An EexN family lipoprotein from Enterobacteriaceae poses a mixed chemical problem. Its largely helical binding site sets greasy leucines and isoleucines beside lysine, arginine, aspartate and asparagine, so a partner must cover nonpolar surface without stranding the polar groups nearby.

The target sequence, possibly one domain of the protein: MKSLKYILMGITVLTAAACNAEPEVKTAEWYMQHHDEVLAKYKECKAAQDNSYGGTGYSDDCKNVLKASNQIKDPDFIKALNKVRLEYAKEILNK

The starting design, a 72-residue minibinder: MKELIERLKTLSKKEFFKIIKKIAPTKEEMLKLLFDMLIEIVNEPPKSDEDQKKKNQLIDNILDVLVVLKNQ

Computed backbone of the complex, before any changes:
């Protein structure tokens, strides 16, 4: 699928072991325990969702990232996520 | 603005867009309204865990519509 092309182009370092394999899919429950991973992936997953209009090309890993982003209740996480959301919105508007 | 945000917090993306288009019918008005709304939402402390869940849904709706408008 064309998703492998994007993975190869977007992967910079420690994902070399996964560069020609299917992308790792972590559960939403896993992401609930790994807040920094959600913050790191939010923009790319949200952009993938928004460009796919109903999910084609929008990976299961990203669906779990975005699901967790809406379920994590930690106030420090929510504050950090809202900063990332504003950055994303500004990037959209500046294009 | 607060009353509008409270009304919009539980709406689906389709219902949300329908109301936003009625209030701000031009692309430029809609982009400004949505960004101003986003700023207001992220600066307001949540009233409860349930309120934060509703804010998350509304933020997702705002971002979805922003992308659609900029791609057109």
């Amino acid at each position: 699928m064309k998703s492998l092309k994007y993975i190869l182009m977007g992967i910079t370092v420690l994902t070399a072991a996964a560069c020609n394999a299917e992308p790792e899919v972590k559960t939403a429950e896993w992401y609930m325990q790994h807040h920094d991973e959600v913050l790191a992936k939010y923009k790319e997953c949200k952009a993938a969702q928004d460009n796919s209009y109903g999910g084609t090309g929008y990976s299961d890993d990203c669906k779990n990232v975005l699901k967790a982003s809406n379920q994590i209740k930690d106030p420090d996480f929510i504050k950090a996520l809202n900063k990332v959301r504003l950055e994303y919105a500004k990037e959209i508007l500046n294009k | 603005m607060k009353e509008l945000i409270e009304r919009l917090k539980t709406l689906s993306k389709k219902e949300f867009f329908k109301i936003i288009k009625k209030i701000a019918p031009t692309k430029e008005e809609m982009l400004k309204l949505l960004f101003d709304m986003l700023i207001e939402i992220v600066n307001e402390p949540p009233k409860s865990d349930e309120d934060q869940k509703k804010k998350n849904q509304l933020i997702d709706n705002i971002l979805d519509v922003l992308v659609v408008l900029k791609n057109q």

All structures and changes in binding here are computed from modelled interfaces, not measured. Every swap is made in the binder, and each mutant is built from and compared with the current lead, initially the starting design.

## Position 42

What does threonine in place of Val42, on helix 3, do? Computed binding stays about level. Threonine has nearly valine's shape and rests against the same target residues, Asn82 and Leu86. This half-polar patch apparently tolerates a hydroxyl without rewarding it, and the current lead stands.

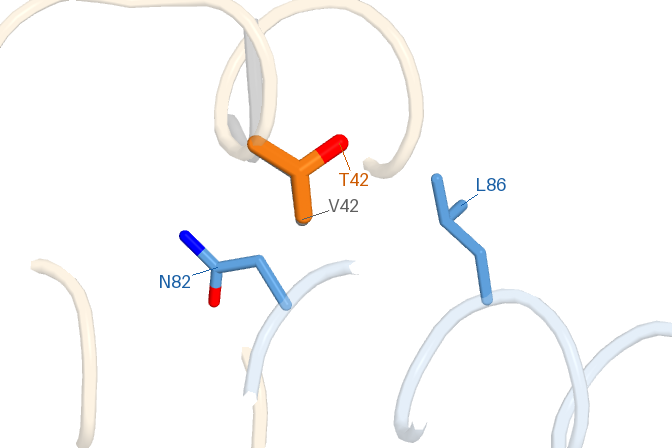
Threonine in place of Val42 beside target Asn82 and Leu86, with the old side chain gray, the new one orange and target residues blue. These views use one predicted model apiece and draw its polar contacts as dashes; a bond that most other predictions lack is treated as absent in the text.

## Position 71

How does leucine in place of Asn71, at the end of helix 4, fare? It is predicted to leave binding essentially unchanged. Either side chain only grazes the target's Asn51, so extra grease probably has little to cover here. Asn71 stays.

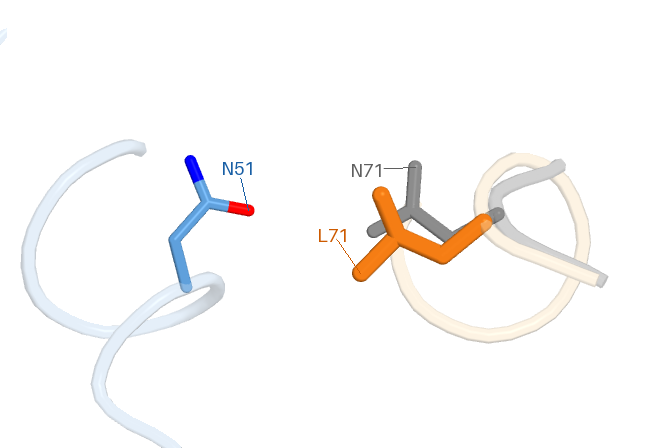
Leucine in place of Asn71, with target Asn51.

## Position 38

Does isoleucine in place of Leu38, on helix 3, matter? It is expected neither to help nor to hurt. Both isomers lean on target Leu86. Elsewhere, binder Asp60 gains salt bridges to the target's Lys46 and Arg85, while binder Leu63 and Val67 lose some packing. These shifts may cancel, and the swap is not kept.

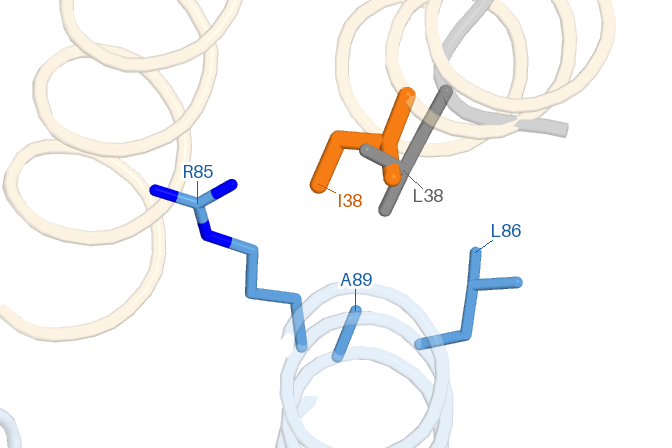
Isoleucine in place of Leu38, with target Arg85, Leu86 and Ala89.

## Position 70

What about methionine in place of Lys70, late in helix 4? Computed binding hardly moves. Lysine lies against target Ile92 and Lys95, methionine against Ile92 and Leu93. A long carbon chain seems to serve with or without a charged tip, and the current lead is unchanged.

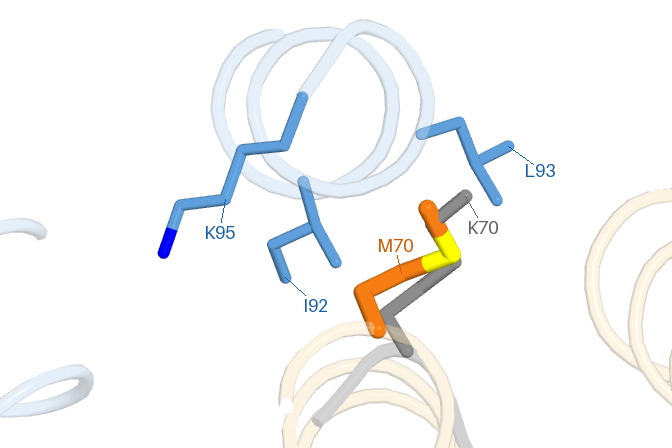
Methionine in place of Lys70, with target Ile92, Leu93 and Lys95.

## Positions 56, 63 and 70

What follows from tyrosine in place of Asn56, methionine in place of Leu63 and leucine in place of Lys70, all on helix 4? The trio is predicted to weaken binding severely and is discarded. No reliable bound arrangement emerges. In the current lead, Asn56 hydrogen-bonds to target Arg85 and the Asn70 backbone, while Leu63 nestles among target Lys46, Tyr88 and Ala89. Disturbing either could be costly, but the blame cannot be divided.

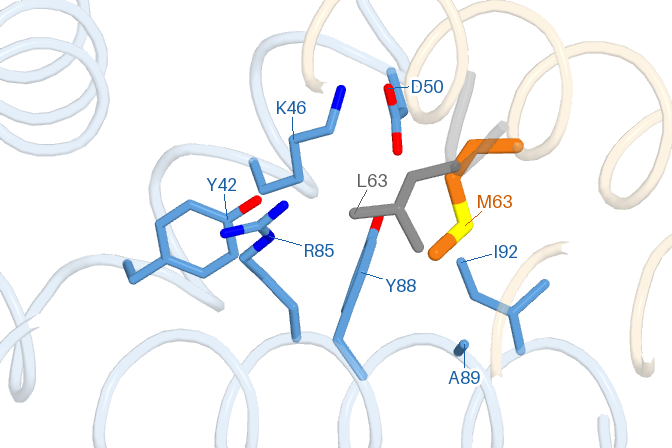
Methionine in place of Leu63, with target residues including Lys46, Tyr88 and Ala89.

## Position 60

How does the binder respond to histidine in place of Asp60, midway along helix 4? Computed binding goes down, so Asp60 stays. Histidine retains the hydrogen bond to target Asn70 and also touches target Lys46. The contacts do not explain the loss, though the ring may be too bulky for this polar spot.

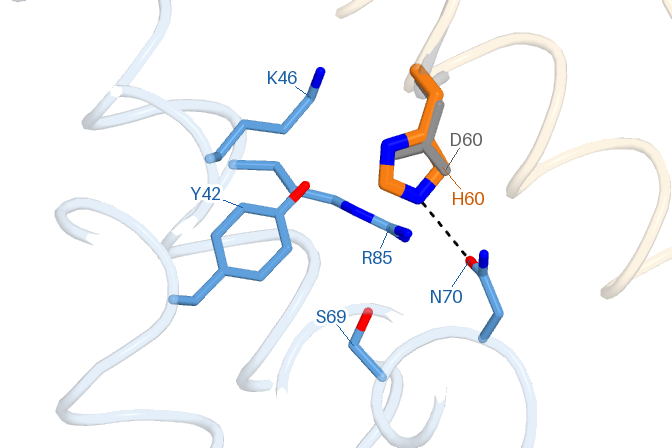
Histidine in place of Asp60, with target residues including Lys46, Asn70 and Arg85.

## Positions 38, 63 and 70

What comes of alanine in place of Leu38, arginine in place of Leu63 and arginine in place of Lys70? Together they are expected to hurt badly, and none is kept. The model cannot place this mutant with confidence. Alanine would cover less of target Leu86, and Arg63 would bring positive charge near target Lys46. Both are plausible causes, but neither is isolated.

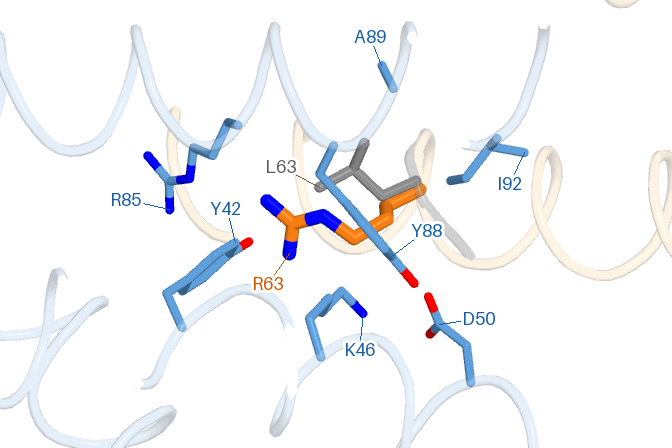
Arginine in place of Leu63, laid onto the earlier design's pose, with target residues including Lys46, Tyr88 and Ala89.

## Positions 8, 22 and 35

What happens with threonine in place of Leu8, arginine in place of Lys22 and tryptophan in place of Phe35, on helices 1, 2 and 3 respectively? This mutant is predicted to improve binding and becomes the current lead, with all three swaps.

Positions 8 and 22 have no lasting contact with the target, before or after. Phe35 lies against target Ala89, Lys90 and Leu93, and tryptophan's larger ring extends that cover to Leu86. Burying more nonpolar surface is a reasonable explanation, although the other swaps could contribute through the binder's fold.

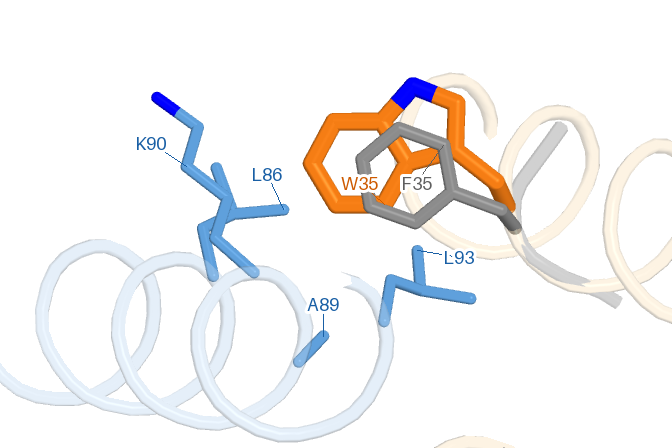
Tryptophan in place of Phe35, with target Leu86, Ala89, Lys90 and Leu93.

## Positions 35, 60 and 66

What is the net effect of threonine in place of Trp35, glutamate in place of Asp60 and threonine in place of Leu66? Computed binding is about the same, and the current lead holds.

Thr35 gives up the ring's broad cover and merely brushes target Leu93, while Thr66 meets Leu93 instead of Ala89 and Ile92. The longer Glu60 trades the hydrogen bond to target Asn70 for one to target Tyr42, plus salt bridges to Lys46 and Arg85. Polar gains may offset lost packing.

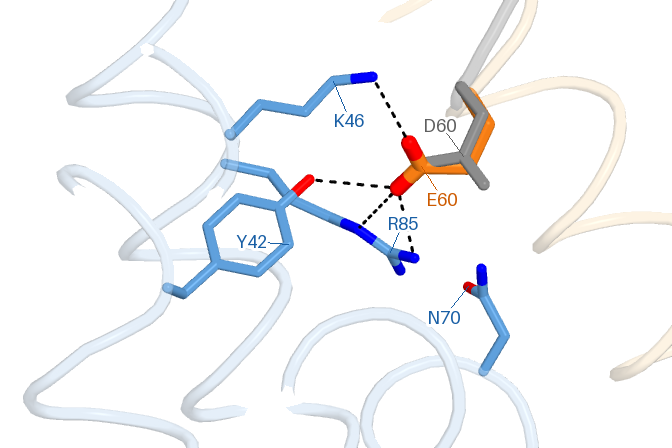
Glutamate in place of Asp60, with target Tyr42, Lys46, Asn70 and Arg85.

## Positions 13, 66 and 68

How do arginine in place of Lys13, on helix 2, and isoleucine in place of both Leu66 and Val68, on helix 4, perform? They are predicted to strengthen binding, and all pass into the current lead.

Lys13 touches target Tyr53 and Val68 skims it, but neither replacement keeps a consistent contact. Position 66 shifts from target Ala89 and Ile92 to Ile92 and Leu93, and binder Lys70 gains a hydrogen bond to the Leu93 backbone. A snugger nonpolar fit is possible, but credit belongs to the set.

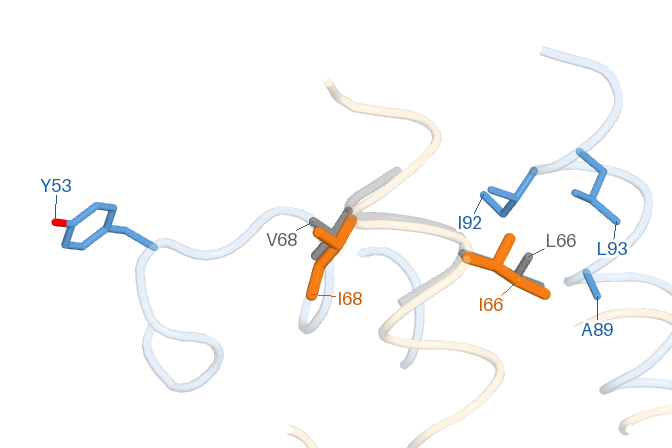
Isoleucine in place of Leu66 and Val68, with target Tyr53, Ala89, Ile92 and Leu93.

## Positions 31, 42 and 56

What results from isoleucine in place of Leu31, tyrosine in place of Val42 and aspartate in place of Asn56? Computed binding goes down sharply, and the mutant is dropped. Its position on the target is uncertain. Leu31 normally meets target Leu93 and may resist reshaping. Tyrosine could crowd target Asn82 and Leu86, and aspartate cannot donate a hydrogen bond to the target's Asn70 backbone. Any of these might be responsible.

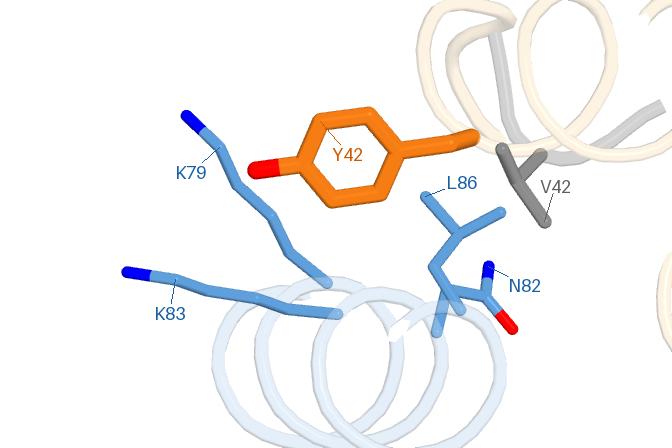
Tyrosine in place of Val42, with target Lys79, Asn82, Lys83 and Leu86.

## Positions 38, 63 and 67

What about valine in place of Leu38, alanine in place of Leu63 and isoleucine in place of Val67? The combination is predicted to impair binding greatly and is set aside. No dependable complex is modelled. Shortening both leucines may leave gaps over target Leu86 and Ala89, while isoleucine adds bulk where Val67 meets target Asp50 and Ile92.

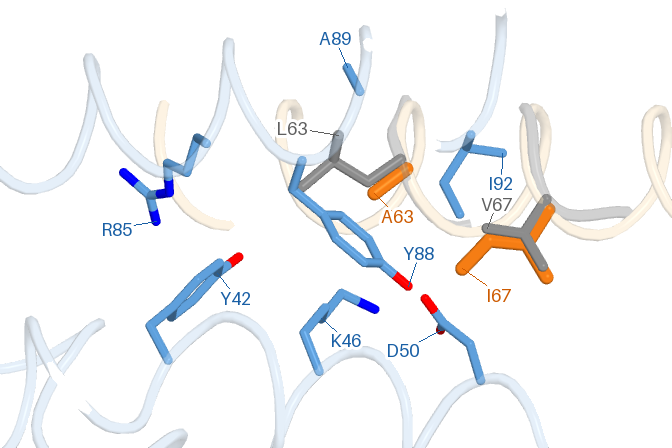
Alanine in place of Leu63 and isoleucine in place of Val67, laid onto the earlier design's pose, with target residues including Asp50, Ala89 and Ile92.

## Position 66

Does valine in place of Ile66 make a difference? It is expected to hurt, so Ile66 stays. Both residues touch target Ile92 and Leu93, so the contacts alone give no reason. Being one carbon shorter, valine may cover them less fully. The earlier mutant with the similarly small threonine breaks even, but its other swaps could mask a cost.

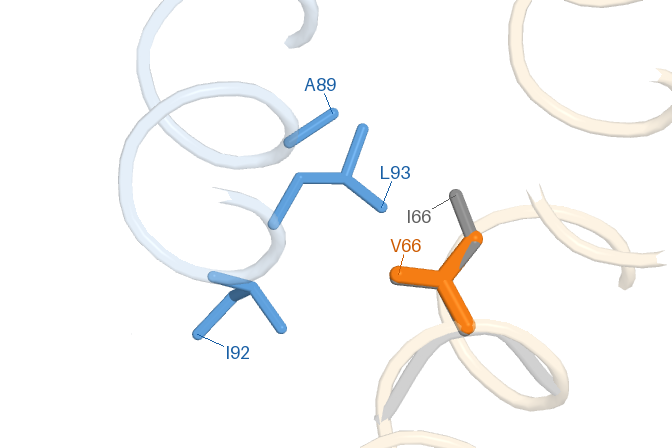
Valine in place of Ile66, with target Ala89, Ile92 and Leu93.

## Positions 59, 63 and 67

How does helix 4 fare with threonine in place of Ile59, phenylalanine in place of Leu63 and alanine in place of Val67? These swaps are predicted to weaken binding and are not adopted.

Thr59 still touches target Arg85, and Phe63 adds Arg85 and Ile92 to leucine's partners. However, binder Ala67 and Lys70 lose target Ile92, and the salt bridge to target Lys46 passes from binder Asp64 to Asp60. The ring may gain its reach at its neighbors' expense, or the smaller residues may cover too little.

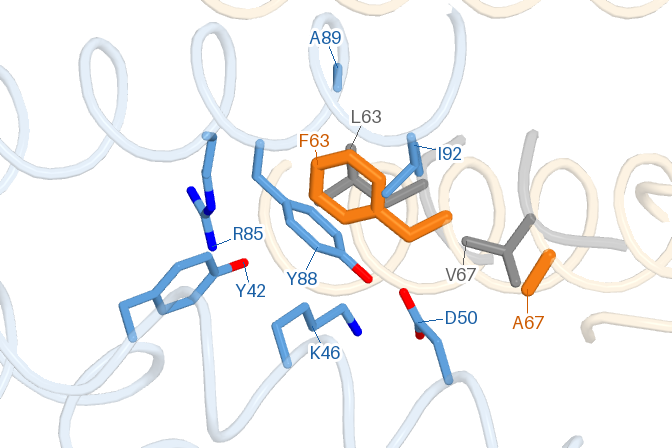
Phenylalanine in place of Leu63 and alanine in place of Val67, with target residues including Lys46, Arg85 and Ile92.

## Positions 31, 56 and 63

What do isoleucine in place of Leu31, serine in place of Asn56 and lysine in place of Leu63 do together? Computed binding goes down steeply, leaving the current lead in place. The model finds no trustworthy way to seat this mutant. Serine may be too short for asparagine's hydrogen bonds, and lysine would put positive charge near target Lys46 and Arg85, though neither is tested alone.

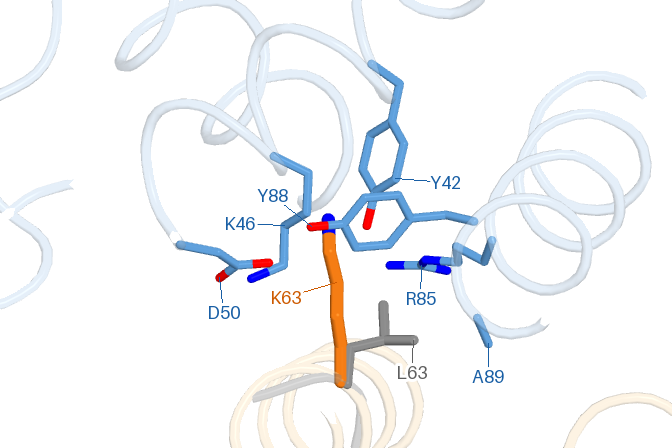
Lysine in place of Leu63, laid onto the earlier design's pose, with target residues including Lys46, Arg85 and Ala89.

## Positions 52, 60 and 67

What is the effect of tyrosine in place of Gln52, glutamine in place of Asp60 and histidine in place of Val67, along helix 4? The mutant is predicted to impair binding and goes no further.

Tyr52 keeps target Ile78 and adds Ile72 and Lys73, while Gln60 still hydrogen-bonds to target Asn70. His67 leaves target Asp50 and Ile92 for Ala47, Gln49 and a hydrogen bond to Tyr88, and binder Ile39 loses touch with target Leu86. The new contacts may not repay the lost nonpolar packing.

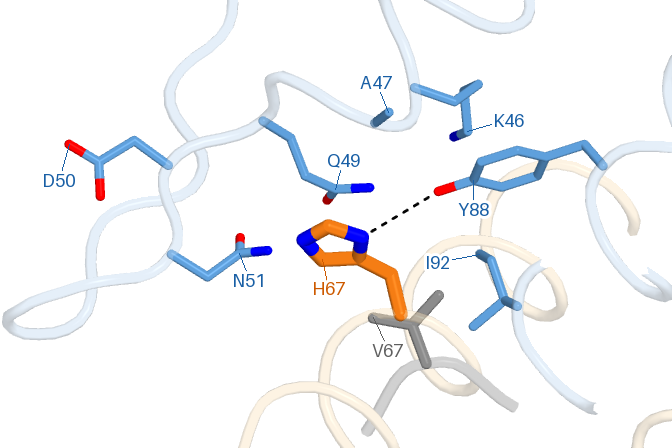
Histidine in place of Val67, with target residues including Ala47, Gln49, Tyr88 and Ile92.

## Position 38 again

What does phenylalanine in place of Leu38 do? It is expected to hurt considerably, and Leu38 is retained. The ring reaches target Arg85 and Ala89 as well as Leu86, but binder Leu31, Trp35 and Ile39 lose their respective contacts with target Leu93, Ala89 and Leu86. Since isoleucine is tolerated here, the larger ring probably props helix 3 away from the target.

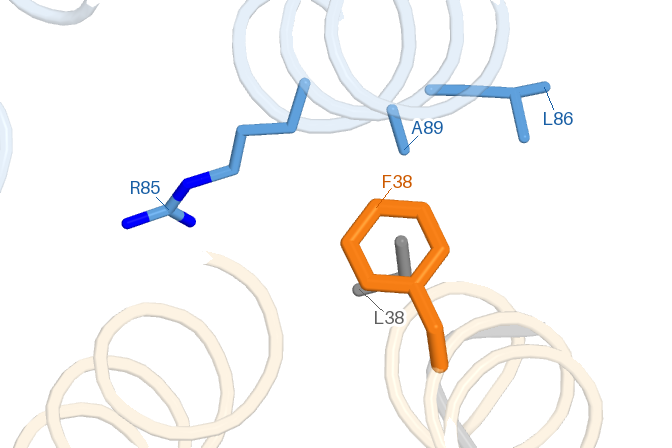
Phenylalanine in place of Leu38, with target Arg85, Leu86 and Ala89.

## Position 60 again

How does asparagine in place of Asp60 compare? Computed binding goes up, and this mutant becomes the current lead. The hydrogen bond to target Asn70 persists, binder Leu63 gains contact with target Arg85, and binder Asn56 loses its packing against Asn70 while keeping its hydrogen bonds.

The contacts say little about why. Asparagine keeps aspartate's compact shape, unlike histidine, glutamate or glutamine, and a neutral amide may be cheaper to shield from water than an unpaired charge.

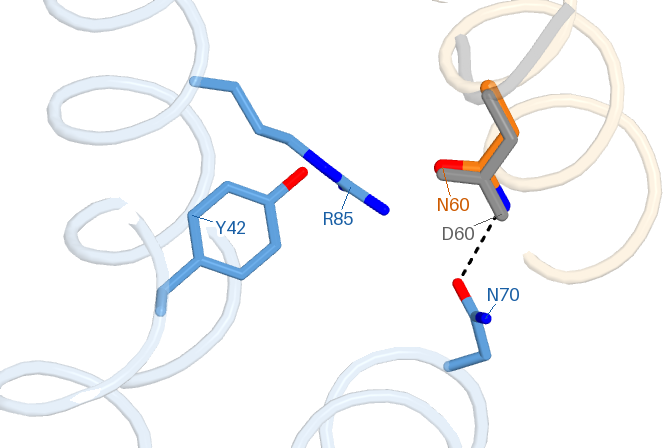
Asparagine in place of Asp60, with target Tyr42, Asn70 and Arg85.

## Position 56

What does tyrosine in place of Asn56 do on its own? It is predicted to weaken binding, so Asn56 stays. Tyrosine lies against target Asn70 and Arg85 and hydrogen-bonds to the Ile72 backbone, but forfeits asparagine's bonds to Arg85 and the Asn70 backbone. A small amide that both donates and accepts seems the better match.

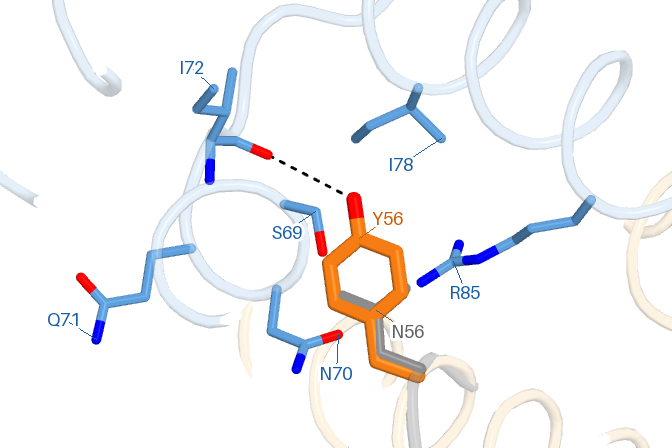
Tyrosine in place of Asn56, with target residues including Asn70, Ile72 and Arg85.

## What this target wants

The best design carries Thr8, Arg13, Arg22, Trp35, Asn60, Ile66 and Ile68. It is predicted to bind far better than the start, with a confidently modelled interface.

Its sequence: MKELIERTKTLSRKEFFKIIKRIAPTKEEMLKLLWDMLIEIVNEPPKSDEDQKKKNQLINNILDVIVILKNQ

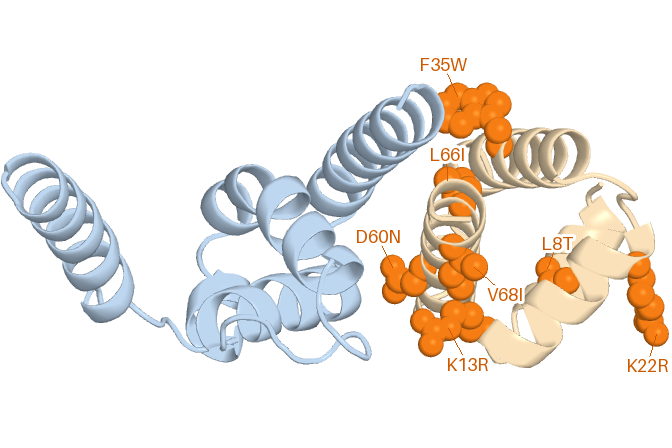
The final complex, with the target pale blue, the binder pale orange and side chains that differ from the start as orange spheres.

On helix 3, the predictions favor nonpolar cover for the target's Leu86, Ala89 and Leu93: Leu31, a broad ring at 35 (though tryptophan is never tested alone), leucine or isoleucine at 38, and Ile39. Valine or threonine suits position 42.

On helix 4, they favor compact, neutral amides at 56 and 60, facing target Asn70 and Arg85, then Leu63 over target Ala89, and Ile66 and Val67 against target Ile92. Every mutant that replaces Leu63 has lower computed binding, though each also carries other swaps. Binder Asp49 and Asp64 pair with target Lys73 and Lys46, while positions 70 and 71 tolerate some variation.

The predictions argue against rings at 38, 56 and 60, and against trimming Ile66 to valine. Here, a side chain that reaches more of the target can still be the poorer choice if it costs hydrogen bonds or unseats its neighbors.